Mutating a helical minibinder against IraM

A phenylalanine on a β-strand of the target lies at the center of this site, where all three helices of the binder converge on it. The target is the anti-adapter protein IraM from Phytobacter massiliensis, and the binder is 67 residues long. All structures and outcomes here are computed, and no statement about binding has been tested by experiment.

Target sequence: MQLEVLQNLVCPQTKCGFALAISANNFKLIFCYEGPYFLQPGDTLCTAQFGLVVNGKISSLAIIHIFPHSIAFWSLLRDKLACPGNREPFSGECALFHMCQLEICPWIGKSK

Starting binder: SLSGMSIYELVELAKRIAEEGGEAPEEILAIVQEYLKRYKAVETEEDKRAIVEEQKEKILEVVEARQ

This is the structural model for those sequences.
Amino acid sequence: MQLEVLQNLVCPQTKCGFALAISANNFKLIFCYEGPYFLQPGDTLCTAQFGLVVNGKISSLAIIHIFPHSIAFWSLLRDKLACPGNREPFSGECALFHMCQLEICPWIGKSK
Amino acid sequence: SLSGMSIYELVELAKRIAEEGGEAPEEILAIVQEYLKRYKAVETEEDKRAIVEEQKEKILEVVEARQ
């Protein structure tokens, strides 16, 4: 199955991501995943039996779970995950940067 | 891979949850958050697989109970 990432959400406490993606036949899924990087809008996903191919390359991302999209569930994830970048227009600085458990902020790209 | 469950099996589960009416987002999120903590707390792939399977069962119980 081939999909395009529409949005991503970050969970700093567990270092996991939630990616909303859409298939060619307009089916929407939410991928809960972990790995060395976060998916970005516009990334292409191909589901393979052994893993996830991202932008035509075998990825080191591990899929933890897959959920159906619903507006209610996505909105709840956005509101309850503890990353301000999930809910704000990007402004270049995060007030919680020094307390964040991520080594590199996916919104700013700045390492600690 | 995570607990021998293929990505195709996860996709089919997601479609079934969508078809059976996932009308309980707070309950599902609470399950997801609890099991994500458990998932990150274990080390072996076998234990991670067991946690994912238990999470799947818990989510299905919520979805089916609302029918």
């Amino acid at each position: 199955m081939q999909l395009e990432v529409l949005q991503n959400l970050v969970c700093p406490q567990t270092k996991c991501g939630f990616a909303l993606a859409i298939s060619a036949n307009n089916f929407k899924l939410i991928f809960c995943y972990e790995g060395p990087y976060f998916l970005q809008p516009g990334d292409t996903l191909c589901t393979a039996q052994f893993g996830l191919v991202v932008n035509g390359k075998i990825s080191s991302l591990a899929i933890i779970h897959i959920f159906p999209h619903s507006i209610a569930f996505w909105s709840l994830l956005r509101d309850k995950l503890a990353c301000p970048g999930n809910r704000e227009p990007f402004s270049g600085e995060c007030a919680l940067f020094h307390m964040c458990q991520l080594e590199i902020c996916p919104w700013i790209g700045k390492s600690k | 891979s995570l607990s021998g469950m293929s990505i195709y099996e996860l996709v089919e589960l997601a479609k079934r949850i969508a078809e059976e009416g996932g009308e309980a987002p707070e309950e599902i999120l609470a399950i997801v958050q609890e099991y994500l903590k458990r998932y990150k707390a274990v080390e072996t792939e076998e234990d991670k697989r067991a946690i994912v399977e238990e999470q799947k069962e818990k989510i299905l119980e919520v979805v089916e109970a609302r029918q």

That phenylalanine is the target's F67, on the strand running from A62 to P68. In the starting model, the binder's first helix lies along this strand. Its second helix runs from a target helix carrying F73, L76, L77 and K80, across F18, to T14 and E34, and its third reaches H65 and F67. Each trial mutates the best design so far, called the reference, and is compared with it.

Trial 1. A18->Q/E26->N/K56->M, one mutation in each helix, reduces predicted binding. In the reference, the binder's A18 rests against target P68, E26 lies on target L76, and K56 only grazes target H65. The variant cannot be placed reliably on the target, so its new contacts are unknown. Glutamine may be too long for the space beside the proline, but the three changes cannot be separated.

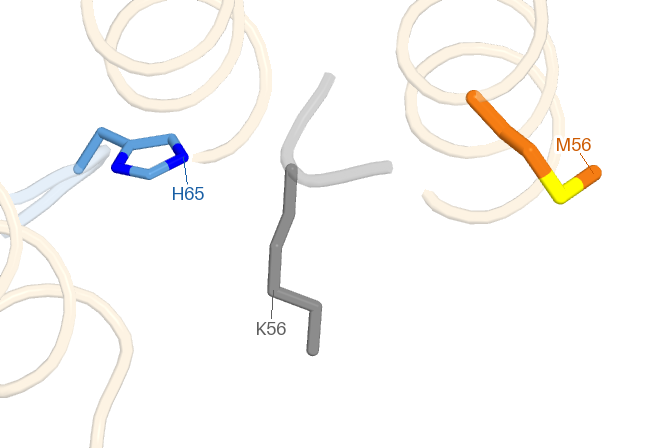
K56->M beside target H65, with the variant laid onto the reference pose; in the close-ups the old side chain is gray, the new one orange and the target's residues blue. Only one of the repeated predictions is pictured each time, with dashes for its possible hydrogen bonds; the text counts only contacts that most of the models share.

Trial 2. A14->Y/L29->I/V32->R scores below the reference. All three sites are in the nonpolar middle of the interface: binder A14 fits against target I66, F67 and P68, L29 against the target helix, and V32 against target F18 and F67. No dependable binding mode emerges. A large ring in an alanine's space and a charge between two phenylalanines are both plausible causes.

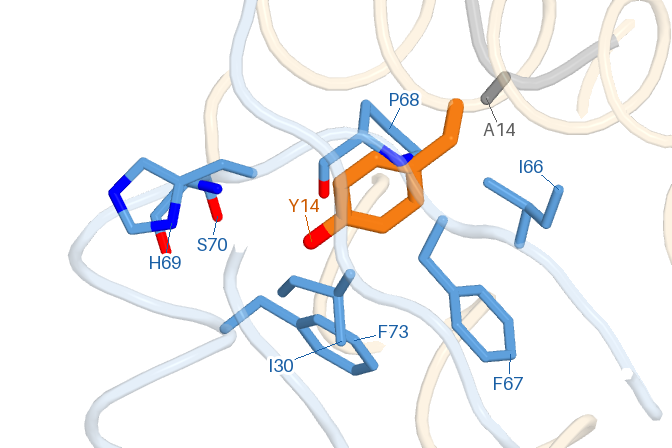
A14->Y laid onto the reference pose, among target residues including I66, F67, P68 and F73.

Trial 3. K15->R, in the first helix, is predicted to be deleterious. The lysine leans against the ring of target F27, and with arginine the model no longer settles on a position for the binder. The charge is conserved and arginine often sits well on aromatic rings, so the contacts offer no explanation.

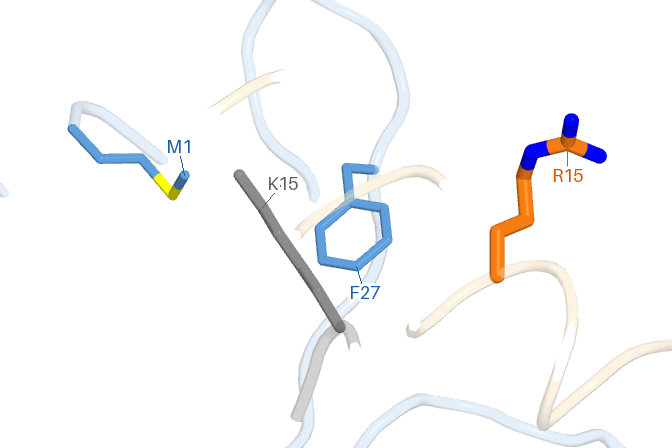
K15->R laid onto the reference pose, with target M1 and F27.

Trial 4. Q55->N is disfavored by the calculation. The glutamine extends from the third helix to lie against target H65, whereas the variant's placement is uncertain. Asparagine carries the same amide on a shorter stem and may present it poorly to the histidine, though there is no trustworthy model to check this against.

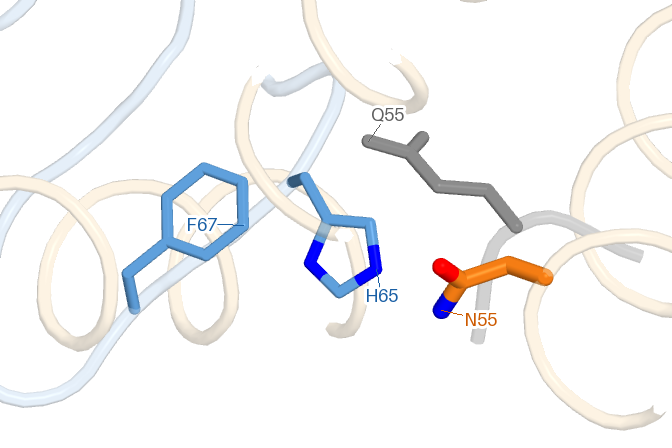
Q55->N laid onto the reference pose, with target H65 and F67.

Trial 5. With L13->T/I17->V/V32->L/I59->L, predicted binding is reduced. In the reference, binder L13 just reaches target H65, I17 touches target P68, and V32 and I59 both meet target F67. The variant again has no well-defined pose. Several modest changes of shape around one strand may add up, but none can be singled out, and the starting design remains the reference.

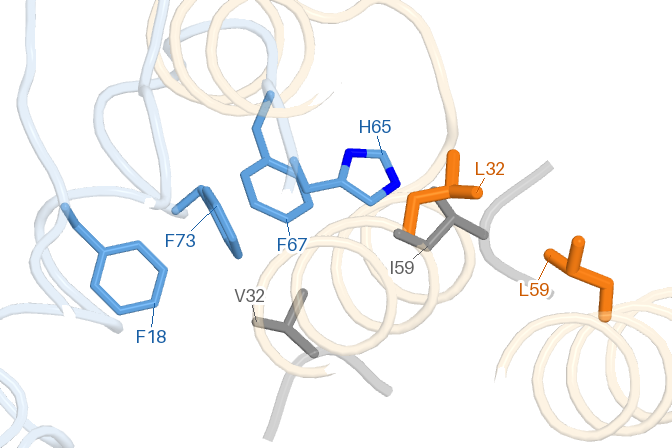
V32->L and I59->L laid onto the reference pose, with target F18, H65, F67 and F73.

Trial 6. Q33->M, in the second helix, improves predicted binding. The glutamine makes only a glancing contact with target K80, while methionine reaches target L81, just past the end of the target helix. A flexible nonpolar side chain suits a leucine neighbor better than an amide does, and probably extends the hydrophobic patch. Binder L36 loses its contact with target I64, but the variant comes out ahead and becomes the reference.

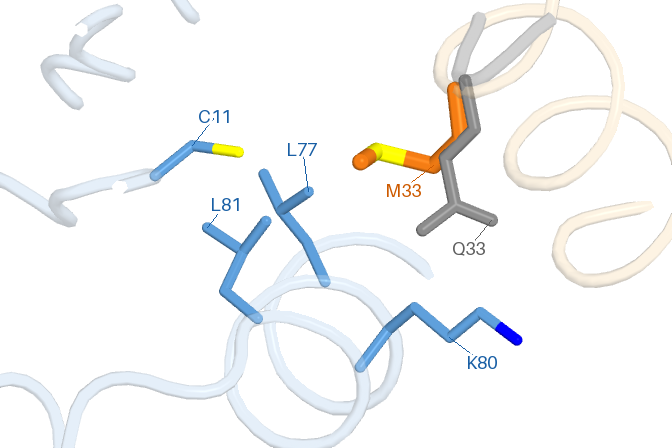
Q33->M with target C11, L77, K80 and L81.

Trial 7. L10->G, in the first helix, is predicted to be beneficial. The leucine lies against target H65 and I66, and glycine keeps only a faint contact with I66. Nearby, however, binder M5 now forms a backbone-to-backbone hydrogen bond with target I63, and both M5 and binder L13 come against target H65. Binder I7 and V11 give up contacts with target L52 and L29, respectively. Glycine usually costs helix stability, but here removing the side chain seems to let the binder's N-terminal loop reach the target strand. The mutation is carried forward.

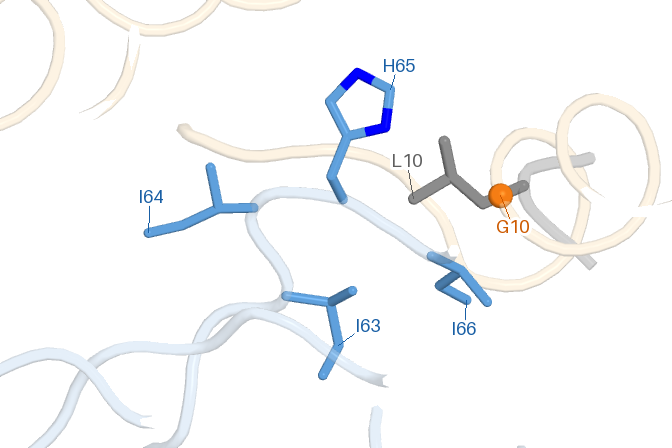
L10->G beside the target strand from I63 to I66.

Trial 8. L2->N/Q55->S/R66->N scores above the reference. Binder positions 2 and 66 have no persistent contact with the target before or after. At position 55, serine forms a hydrogen bond to target H65, which glutamine only rested against. Binder L36 regains target I64, while binder L13, M33 and K40 lose contacts with target H65, K80 and C16, respectively. The hydrogen bond is the likeliest source of the gain, although it is not tested alone. Since asparagine was disfavored here, shortening alone seems insufficient, and the hydroxyl's position may be what matters. All three mutations are kept.

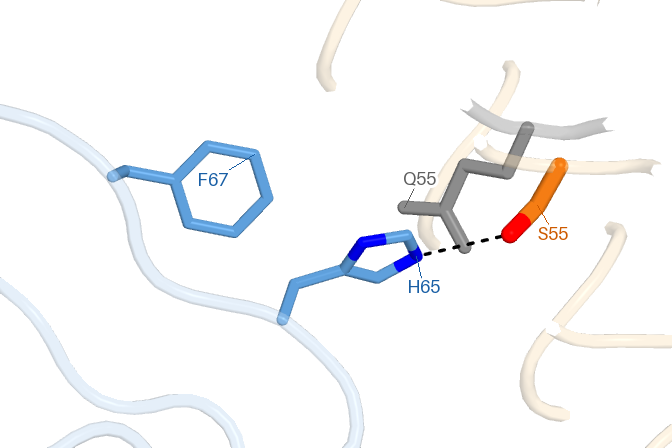
Q55->S with target H65 and F67.

Trial 9. G4->D/M33->F/L36->Y/K56->N is strongly disfavored by the calculation. Binder G4 and K56 are marginal to the interface and M33 touches target L81, but L36 is enclosed by target T14, C16, F18, C32 and I64. The variant cannot be positioned with any certainty. A tyrosine may well overfill that hollow, though the rigid ring at position 33 or the loss of glycine in the loop could also contribute.

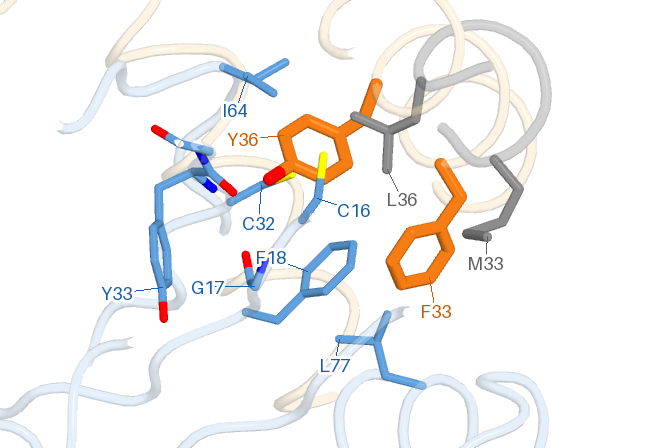
L36->Y and M33->F laid onto the reference pose, with target residues including C16, F18, C32, I64 and L77.

Trial 10. I7->T/I17->F/P25->F/S55->Q reduces predicted binding. Binder T7 keeps the isoleucine's contacts with target T47 and I63 and adds hydrogen bonds to the backbone of target A48 and G51. Binder F17 still meets target F67 and P68, and F25 spreads from target F73 to S70 and A72. Binder Y8 and K15 also gain contacts. The one evident loss is the hydrogen bond to target H65 when position 55 reverts to glutamine. That fits trial 8 without proving the cause, and it shows that a design can touch more of the target and still score lower.

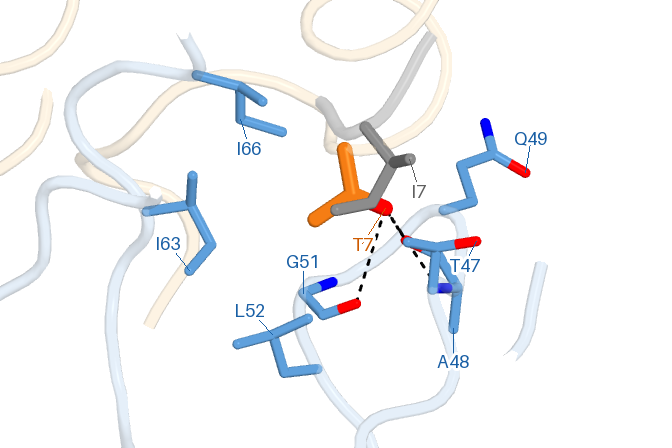
I7->T with target residues including T47, A48, G51 and I63.

Trial 11. I28->A, in the second helix, scores below the reference. Isoleucine sits against the ring of target F73, which alanine can hardly reach. The truncation probably leaves a gap beside the aromatic ring, and a new contact between binder V11 and target M1 does not make up for it.

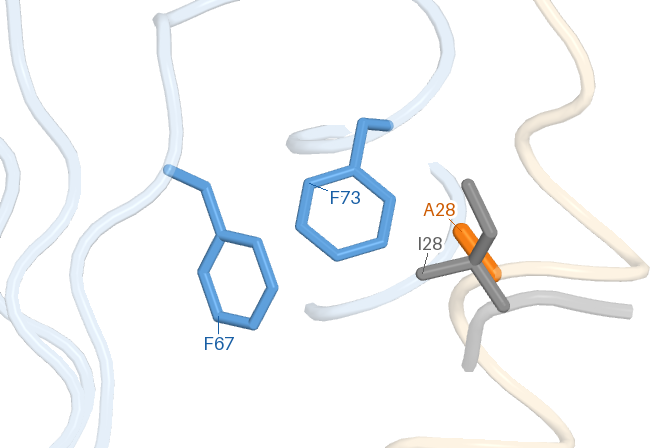
I28->A with target F67 and F73.

Trial 12. A14->G sharply reduces predicted binding. The alanine methyl fits against target I66 and F67, while glycine merely brushes I66 and P68. The methyl appears to fill a small space at the heart of the interface, and a second glycine one turn from G10 may also weaken the helix. Unlike trial 7, this truncation brings no compensating contacts.

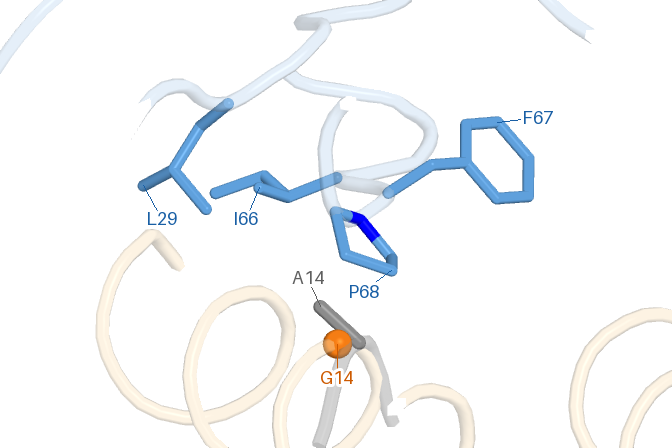
A14->G with target L29, I66, F67 and P68.

Trial 13. L29->F/V32->L/K56->A is favored by the calculation. Binder F29 retains the leucine's contacts with target L76, L77 and K80 and extends to L81. Binder L32 stays against target F18 and F67, and position 56 remains peripheral. Elsewhere, binder L13, P25 and V52 gain target H65, A72 and I64, respectively, while binder L36 loses target F18. Fuller nonpolar coverage is a reasonable explanation, though the credit cannot be divided. V32->L was also part of trial 5, so it is evidently acceptable in at least some settings. This variant becomes the reference.

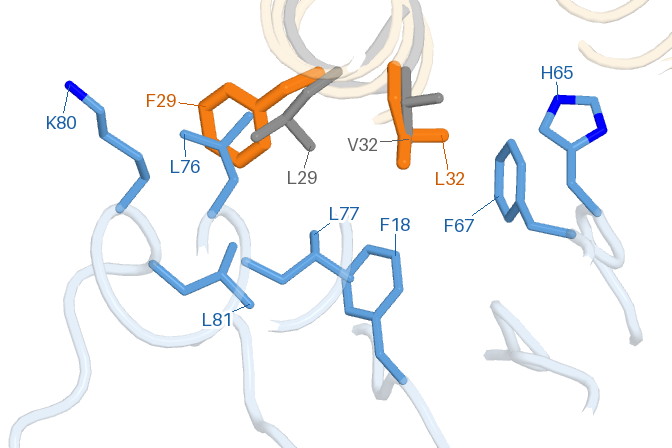
L29->F and V32->L with target residues including F18, F67, L76, L77, K80 and L81.

Trial 14. I17->V is predicted to be strongly deleterious. Isoleucine bridges target F67 and P68, but valine, one carbon shorter, reaches only P68. Binder L13 also loses target H65, suggesting that the first helix sits less well along the strand. The same mutation may have contributed to the result of trial 5.

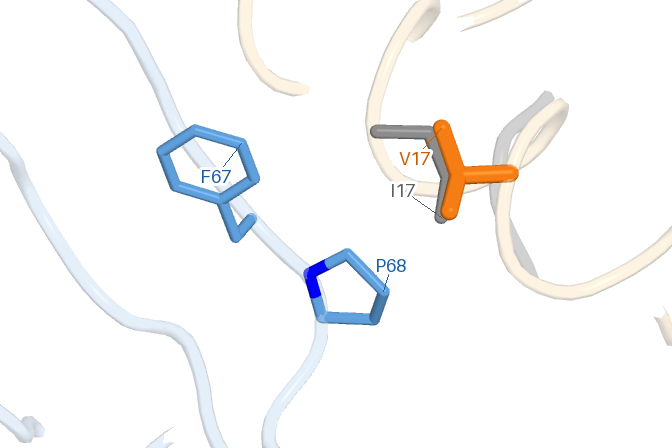
I17->V with target F67 and P68.

Trial 15. L13->F/E20->A/E23->A/I28->M improves predicted binding. Binder F13 touches both target H65 and F67, where leucine reached only the histidine. Binder M28 preserves the isoleucine's contacts with target F67 and F73, so it supplies the reach that alanine lacked. Position 20 stays clear of the target, and E23->A gives up a hydrogen bond to target S70. The added aromatic contact is the most visible gain, but it is not isolated from the other changes. All four are carried forward.

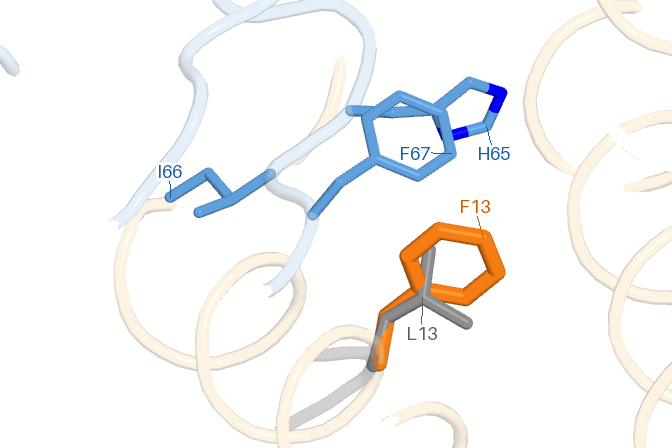
L13->F with target H65, I66 and F67.

Trial 16. I7->A/A14->I/K40->L/K48->Y scores far below the reference. Binder I7 normally covers target T47, G51 and I63, and A14 fits closely against target I66 and F67. Binder K40 hydrogen-bonds to the backbone of target Q13 and to Q101, while K48 only skims target E34. No credible placement is found for the variant. Alanine offers less surface at position 7, isoleucine may crowd position 14, and leucine cannot make the lysine's hydrogen bonds, so there are several possible causes.

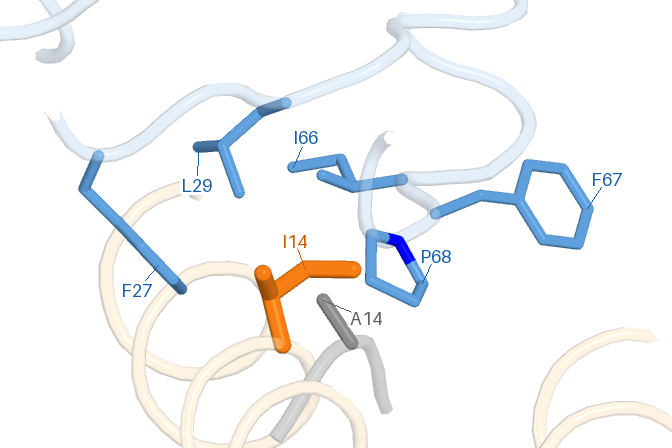
A14->I laid onto the reference pose, with target F27, L29, I66, F67 and P68.

The best design is the one from trial 15, which accumulates the mutations of trials 6, 7, 8, 13 and 15. It scores far above the starting design, and its interface is predicted with confidence.

Final binder: SNSGMSIYEGVEFAKRIAEAGGAAPEEMFAILMEYLKRYKAVETEEDKRAIVEESAEKILEVVEANQ

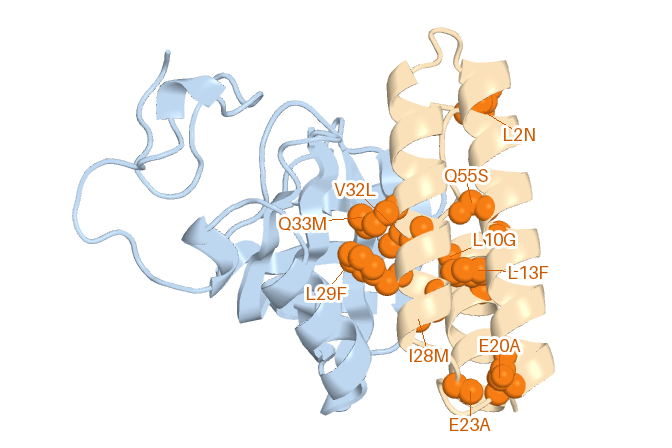
The final complex, with the target in pale blue, the binder in pale orange and the side chains that differ from the start as orange spheres.

The predictions favor a close nonpolar fit around target F67, supplied by binder F13, A14, I17, M28, L32 and I59. Single mutations give the clearest evidence: position 14 needs the alanine methyl, position 17 the reach of isoleucine, and position 28 more than alanine offers. Along the target's L76 to L81, the preferred designs carry phenylalanine at binder position 29 and methionine at 33. Binder I7 and L36 fill nonpolar sites toward either end of the interface.

Around this core, the favored arrangement has glycine at binder position 10, with M5 hydrogen-bonded to the backbone of target I63, and serine at 55 bonded to target H65. Binder Y39 bonds to target E34, and K40 to target Q13 and Q101. The calculation argues against trimming binder positions 14, 17 or 28, and against arginine at 15 or asparagine at 55. Bulky residues at 14 or 36 and a charge at 32 also look best avoided, although these appear only in combination with other mutations.